# Designing a minibinder for a bacterial SDR oxidoreductase

The target is a bacterial SDR family NAD(P)-dependent oxidoreductase.

Target sequence: MYSFSEKVVLITGASRGIGAALADAIAAEGANLCLIARDAETLRAVAYDIRSTYGVEVMARACDVRDAVRVETLVKDAYQRFGRLDIIINNAAMLGQITPIHEYDIEQWNATIATNLHGAFYVSRSALQRMREQQEGGRIVFVTSSVARQIRAGWGAYAVSKYAVEGLMQLIALECEKTKVIACSINPGGAATLMRRIAYPKEDPSTLPSPEQVAQAFLKILRLPDKALNGRAFNARDHLG

Starting binder: MRLTPAEEEALLRRLVTLMRQEIADLGLPPEEGDEVFARYVEAMAIADGTSEQYWQLFRGFQAAAERRARR

Predicted complex (target, then binder):
Amino acid sequence: MYSFSEKVVLITGASRGIGAALADAIAAEGANLCLIARDAETLRAVAYDIRSTYGVEVMARACDVRDAVRVETLVKDAYQRFGRLDIIINNAAMLGQITPIHEYDIEQWNATIATNLHGAFYVSRSALQRMREQQEGGRIVFVTSSVARQIRAGWGAYAVSKYAVEGLMQLIALECEKTKVIACSINPGGAATLMRRIAYPKEDPSTLPSPEQVAQAFLKILRLPDKALNGRAFNARDHLG
Amino acid sequence: MRLTPAEEEALLRRLVTLMRQEIADLGLPPEEGDEVFARYVEAMAIADGTSEQYWQLFRGFQAAAERRARR
């Protein structure tokens, strides 16, 4: 069974939501963390709480994943600080608009693609340069979405970006077959969040998993052997329990 | 721009209202519109929900609503 103890896990979009829940759950298993998010103050608070609670090492850095040069530097710095990179979780994402393609704002389109696809590419590219040389290899995880399973009208750049990320995952998985590097994707599904409560005020929140429960499903998936992970697209809801 | 918990909740309530209006304007059968909305709400848990990102979404939806009103 895969052990997270003393592993080094890099998580983008780590300051809130699923990303923060993943950081907490992984640290509880004894992993050291590299946390990347745009909101420096919120990220600093997450890092402080994790260090205080679990006593693991945390490298926290404010960064927009669209900045390829900054991303490369941060991944390199993480490797230099920890001596290894074991797991990358590409979670940073921007939603964009709900609107038809012919009305979609170009700047919103470009920003969404740049965050969700290019940012994941920059992080993964830099991590692969290290992981392919590591005896232990590594694991590159892409957080995807239900829209990458069945696209729907109005979703615009978000849906296109998540389909593209599935493609990026498949390319890495195929190219790394002769190595100990694997790639997979995980759709977190619906969770009991503030946004969910606002959108469905009469819904009983106990009918949905908490972000913490979704994070535990990620851990259950990531405990699978490499052969069961590589090239696979997972749904967290299939592992809740 | 940093939001208090109360300000964040207020902004999210305004976002929900605008999202429902945008989905209604797609002209989809009710079941399909409901599903589009549900998946977007689901995706919010994935997004790095910074105050800046919420403001960008709000301004984008508001601009779209204003364009429709001028038509």

All structures and binding outcomes here are model predictions, so experiments might show something different.

## 1. Ile46Leu

Does Ile46Leu improve the binder's fit to the target?

Prediction: No, binding is essentially unchanged. Leucine, an isomer of isoleucine, keeps the contact with target Pro188 and adds Ile18, while binder Ala45 loses its backbone hydrogen bond to Ile18. The starting design stays.

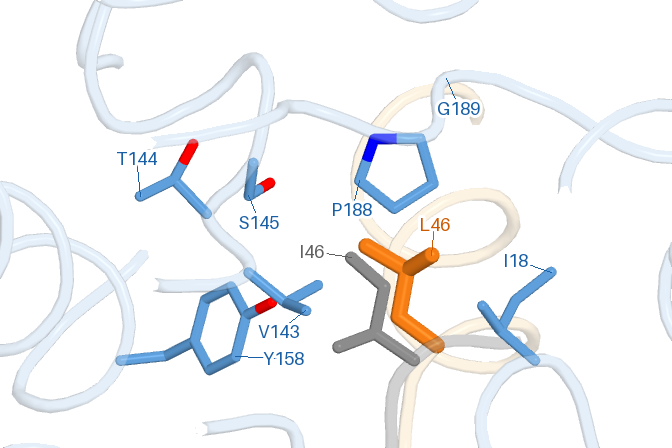
Ile46Leu (old side chain gray, new orange) near target Ile18 and Pro188 (blue). In every panel, a dashed line is a polar contact in that particular model; the discussion ignores those that don't recur across predictions.

## 2. Ala38Ile and Phe61Met

Would a variant with Ala38Ile and Phe61Met outcompete the starting design?

Prediction: No, it would plausibly lose. Ile38 rests against target Arg196 and Tyr200, which alanine only grazed, and Met61 meets target Gln97 instead of Ile98. Binder Tyr40 and Ala43 lose target Trp155. Either change could be responsible, and neither is kept.

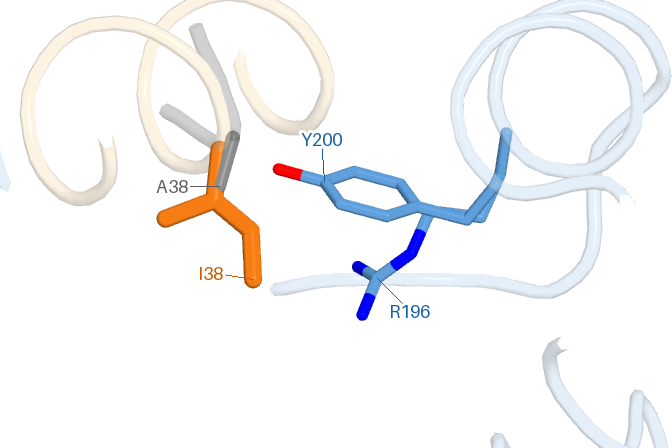
Ala38Ile beside target Arg196 and Tyr200.

## 3. Glu8Trp and Phe61Gly

Do Glu8Trp and Phe61Gly make the binder a weaker or stronger partner?

Prediction: Much weaker, it appears, with no reliable placement on the target. The changes remove a salt bridge to target Arg16 and a ring lying against target Ile98. Glycine may also loosen the third helix, but the effects cannot be separated.

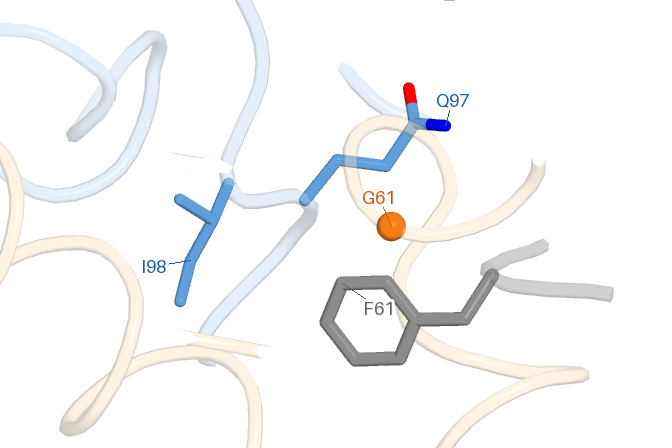
Phe61Gly near target Gln97 and Ile98, with the variant laid onto the earlier pose.

## 4. Met44Ala

True or false: with Met44Ala, the binder no longer binds as well.

Prediction: False; it binds about as well. Methionine touches target Leu95 and Met195, and alanine retains only Met195, suggesting that the long side chain is dispensable here. The starting design remains the best so far.

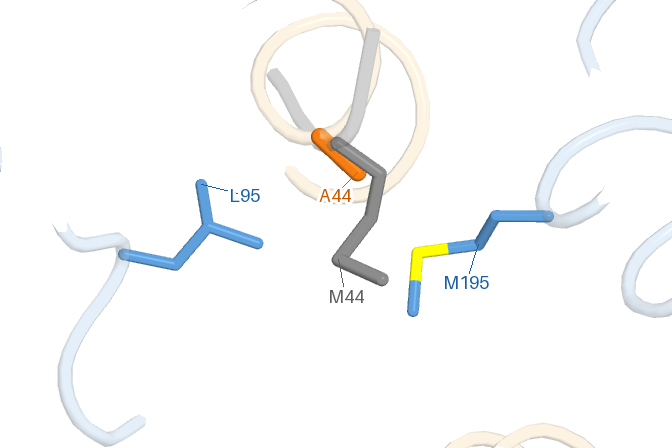
Met44Ala beside target Leu95 and Met195.

## 5. Arg39Glu and Leu57Ile

Would you expect Arg39Glu and Leu57Ile to destabilise the complex?

Prediction: No, it is likely stabilised, and this becomes the best design so far. The binder shifts, and Glu39 adds a hydrogen bond to target Trp155, which arginine only leaned on. An acid may also suit nearby target Arg152. Ile57 trades target Gly96 for hydrophobic Leu95, so either change could be helping.

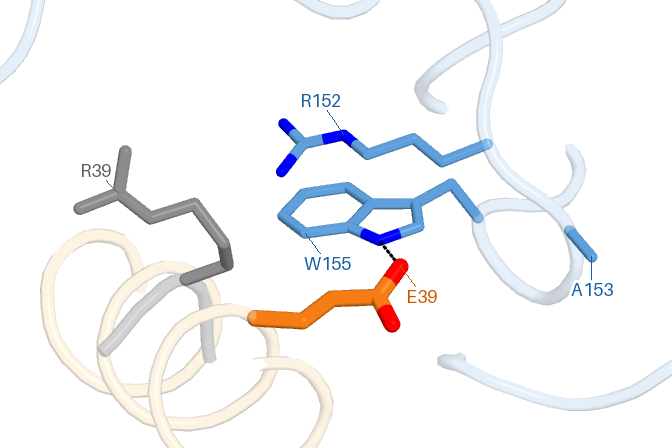
Arg39Glu near target Arg152 and Trp155, with the old binder laid onto the new pose.

## 6. Glu42Phe

Does Glu42Phe improve complementarity at the interface?

Prediction: No, binding worsens. Glutamate, in the second helix, forms a hydrogen bond with target Ser146 and a salt bridge with Arg152. Phenylalanine can make neither, keeping only the contact with target Trp155 as the binder moves. This site seems to need polar pairing.

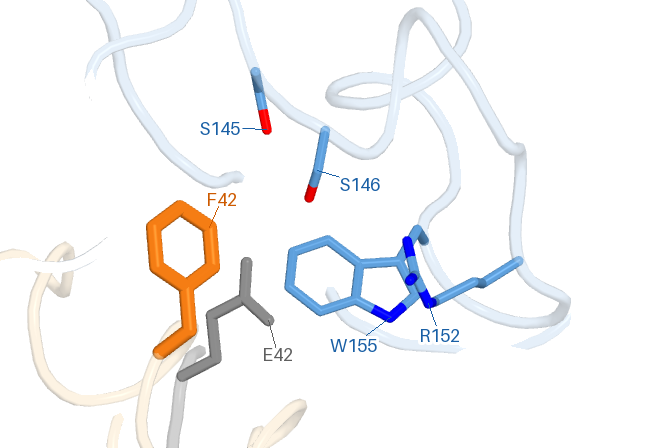
Glu42Phe among target Ser146, Arg152 and Trp155.

## 7. Val16Met

Would the Val16Met variant outcompete the best design so far?

Prediction: No, it would plausibly fall behind. From the first helix, valine nestles against target Met195, Ile198 and Ala199, whereas methionine reaches only Ala199. A compact, branched side chain probably matches this hydrophobic patch better.

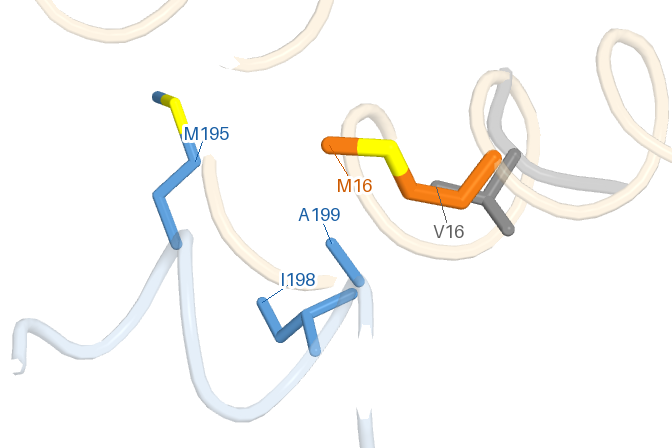
Val16Met beside target Met195, Ile198 and Ala199.

## 8. Val41Ile

Is the Val41Ile variant a weaker or stronger partner?

Prediction: Weaker, it appears. Isoleucine keeps valine's contacts with target Met195 and Ala199 and adds Arg196. However, the binder shifts and its Glu42 loses the salt bridge to target Arg152. One extra carbon may be too much here.

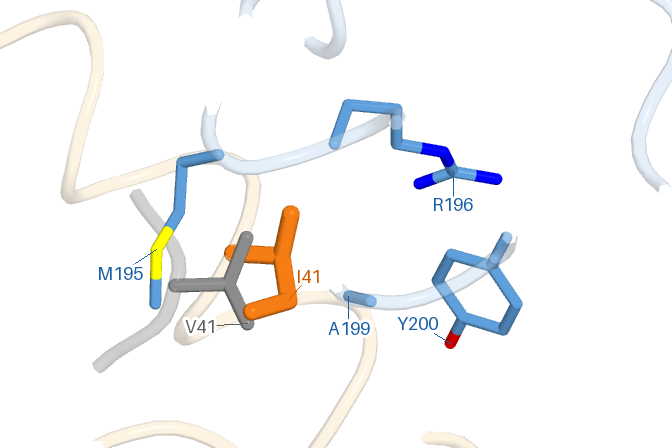
Val41Ile near target Met195, Arg196 and Ala199, with the old binder laid onto the new pose.

## 9. Ala45Asp and Ile46Glu

True or false: Ala45Asp and Ile46Glu leave the binder holding the target less well.

Prediction: False; it holds about as well. Asp45 stays against target Met195 and gains a hydrogen bond to Thr193. Glu46 keeps target Leu95 but gives up Trp155 and Tyr158. Gain and loss may cancel, and the pair is not carried forward.

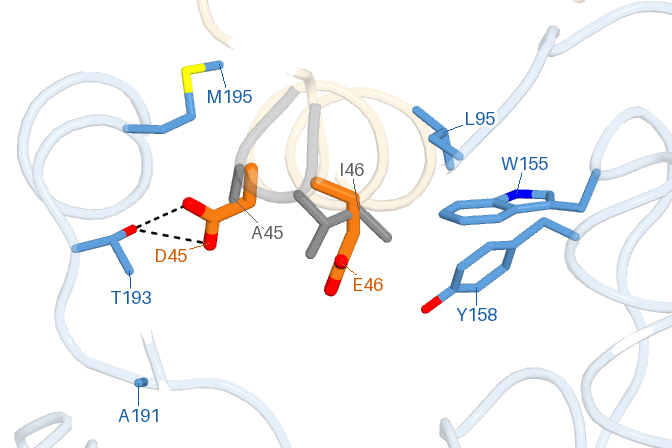
Ala45Asp and Ile46Glu near target Leu95, Trp155, Tyr158 and Thr193.

## 10. Ala45Leu

Would you expect Ala45Leu to destabilise the complex?

Prediction: Yes, it likely does. Alanine sits against target Met195, but leucine meets Gly17, Ile18 and Pro211 in a shifted pose, and binder Glu42 parts from target Arg152. The bulkier side chain may fit only by displacing the binder.

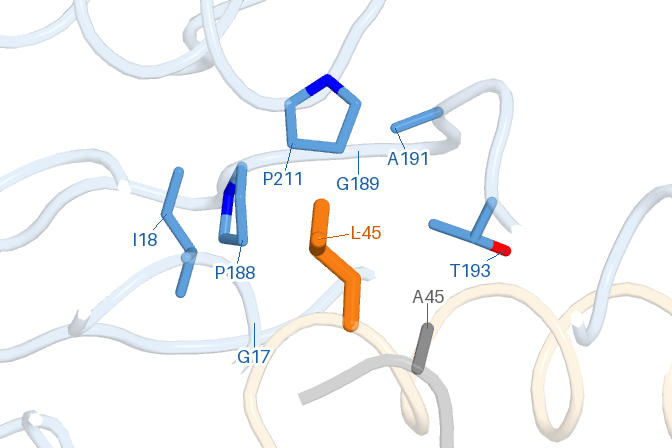
Ala45Leu near target Gly17, Ile18 and Pro211, with the old binder laid onto the new pose.

## 11. Leu12Gln

Does Leu12Gln improve the fit to the target?

Prediction: No, binding stays about the same. Like leucine, glutamine lies against target Met195 and Ile198, so this first-helix position seems to tolerate a polar tip. Leucine stays.

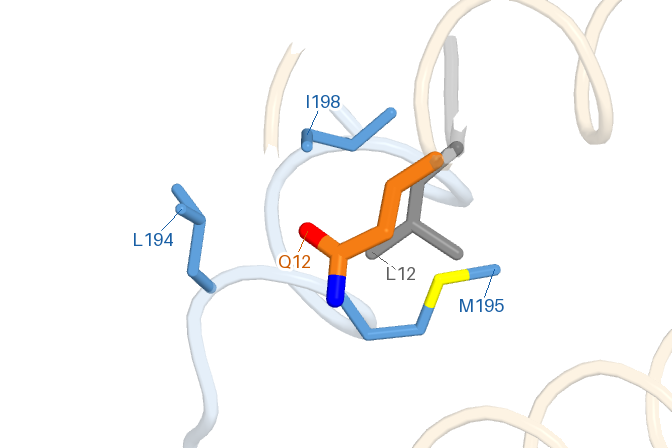
Leu12Gln beside target Met195 and Ile198.

## 12. Glu39Arg and Tyr40Trp

Would a variant with Glu39Arg and Tyr40Trp outcompete the best design so far?

Prediction: No, it would plausibly lose by a wide margin. Arg39 lacks glutamate's hydrogen bond to target Trp155, while Trp40 adds target Leu95 to tyrosine's contact with Ile98. The binder moves, breaking its Glu42 salt bridge to target Arg152. Charge reversal, added bulk or both could be responsible.

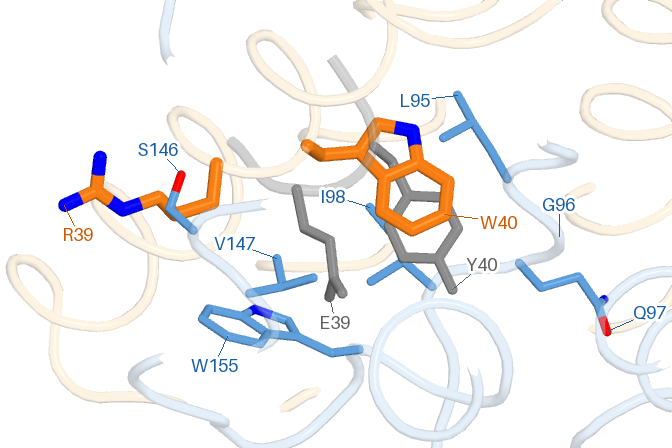
Glu39Arg and Tyr40Trp near target Leu95, Ile98 and Trp155, with the old binder laid onto the new pose.

## 13. Arg2Met

Is the Arg2Met variant a weaker or stronger partner?

Prediction: Stronger, it appears, making it the best design so far. In the binder's opening loop, methionine still touches target Asp39 but gives up arginine's salt bridge to it. The contacts do not explain the gain.

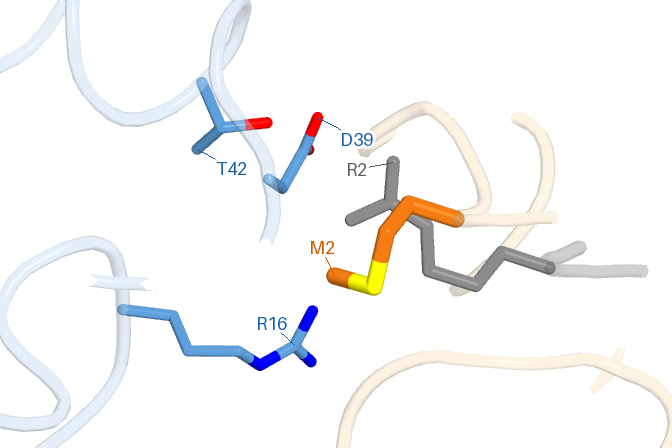
Arg2Met near target Arg16 and Asp39.

## 14. Glu9Lys

True or false: with Glu9Lys, the binder no longer binds as well as the best design so far.

Prediction: True, it binds far less well. Glutamate lies against target Leu194, while lysine meets Ile198. The binder shifts, separating its Val16 from target Ile198 and its Glu42 from target Arg152. Reversing the charge may upset the seating, though no salt bridge at position 9 accounts for this.

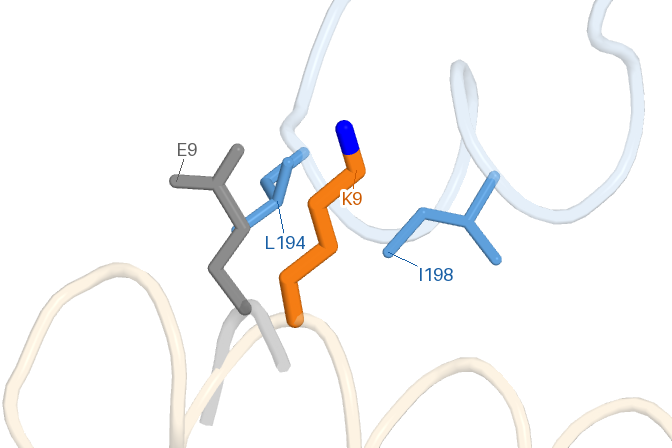
Glu9Lys beside target Leu194 and Ile198.

## 15. Ile46Leu

Would you expect Ile46Leu to destabilise the complex in its current pose?

Prediction: No, stability likely stays about the same. Position 46 now faces target Leu95, Trp155 and Tyr158, and both isomers touch all three, suggesting that branching matters little. Isoleucine stays.

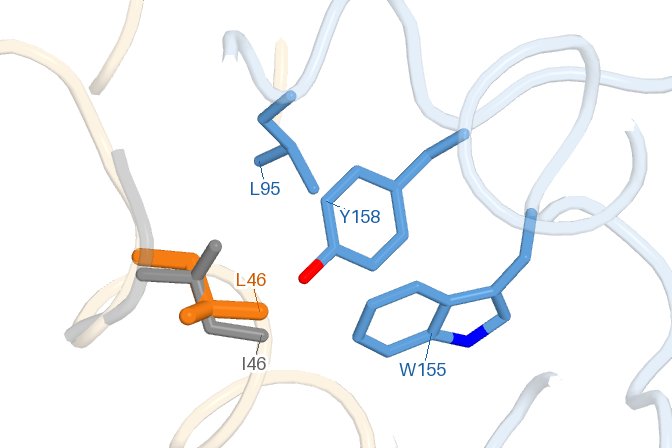
Ile46Leu among target Leu95, Trp155 and Tyr158.

## 16. Tyr40Met

Does Tyr40Met improve complementarity at the interface?

Prediction: Yes, binding improves, giving a new best design so far. Tyrosine rests on target Ile98, while methionine has no consistent target partner. Nearby, binder Glu39 gains target Arg152, binder Val41 gains target Tyr200, and binder Glu42 forms a hydrogen bond to target Ser146. Removing the ring may let the second helix settle more closely.

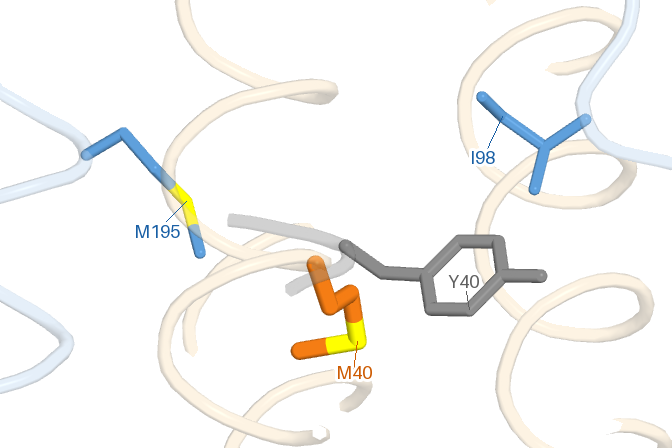
Tyr40Met near target Ile98 and Met195.

## 17. Gly60Ser

Would the Gly60Ser variant outcompete the best design so far?

Prediction: No, it would plausibly lose badly. Glycine only brushes target Ile98, whereas serine presses against it and forms a hydrogen bond to its backbone. Binder Gln56 and Ile57 both lose contacts with that residue, suggesting that even a small side chain crowds the third helix here.

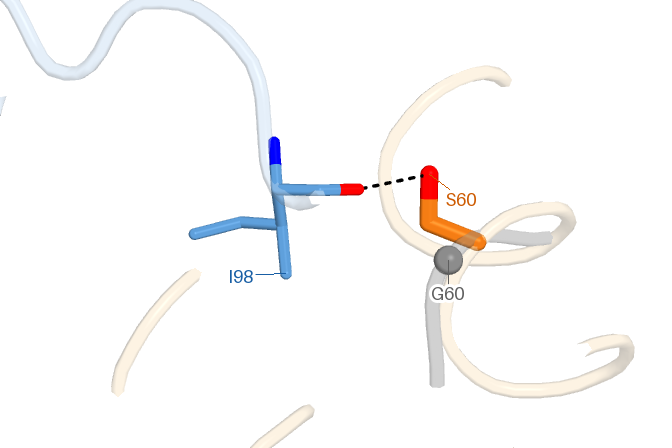
Gly60Ser beside target Ile98.

## What this target wants from a binder

The best design overall is variant 16, carrying Arg2Met, Arg39Glu, Tyr40Met and Leu57Ile. It is predicted to bind far better than the starting design, with a confidently modelled interface.

Final binder: MMLTPAEEEALLRRLVTLMRQEIADLGLPPEEGDEVFAEMVEAMAIADGTSEQYWQIFRGFQAAAERRARR

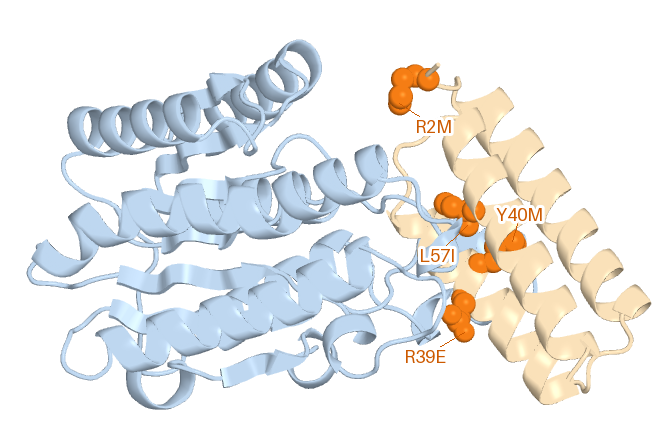
The final complex, with the target pale blue, the binder pale orange and side chains that differ from the start as orange spheres.

The predictions favor acidic side chains at binder positions 39 and 42, facing target Ser146, Arg152 and Trp155. Against the target helix bearing Met195, Ile198 and Ala199, they favor compact valines at binder positions 16 and 41, with Glu9 retained nearby. Binder Ile57 and Phe61 supply hydrophobic cover for target Ile98, and Gly60 appears to leave it room. Methionine is preferred at binder positions 2 and 40, although neither makes a lasting target contact in the final model. Binder positions 12, 44 and 46 are more forgiving.

The predictions argue against lysine at binder position 9, phenylalanine at 42, leucine at 45, and extra bulk at 16, 41 or 60. A new contact is often a poor trade when it unseats those around it.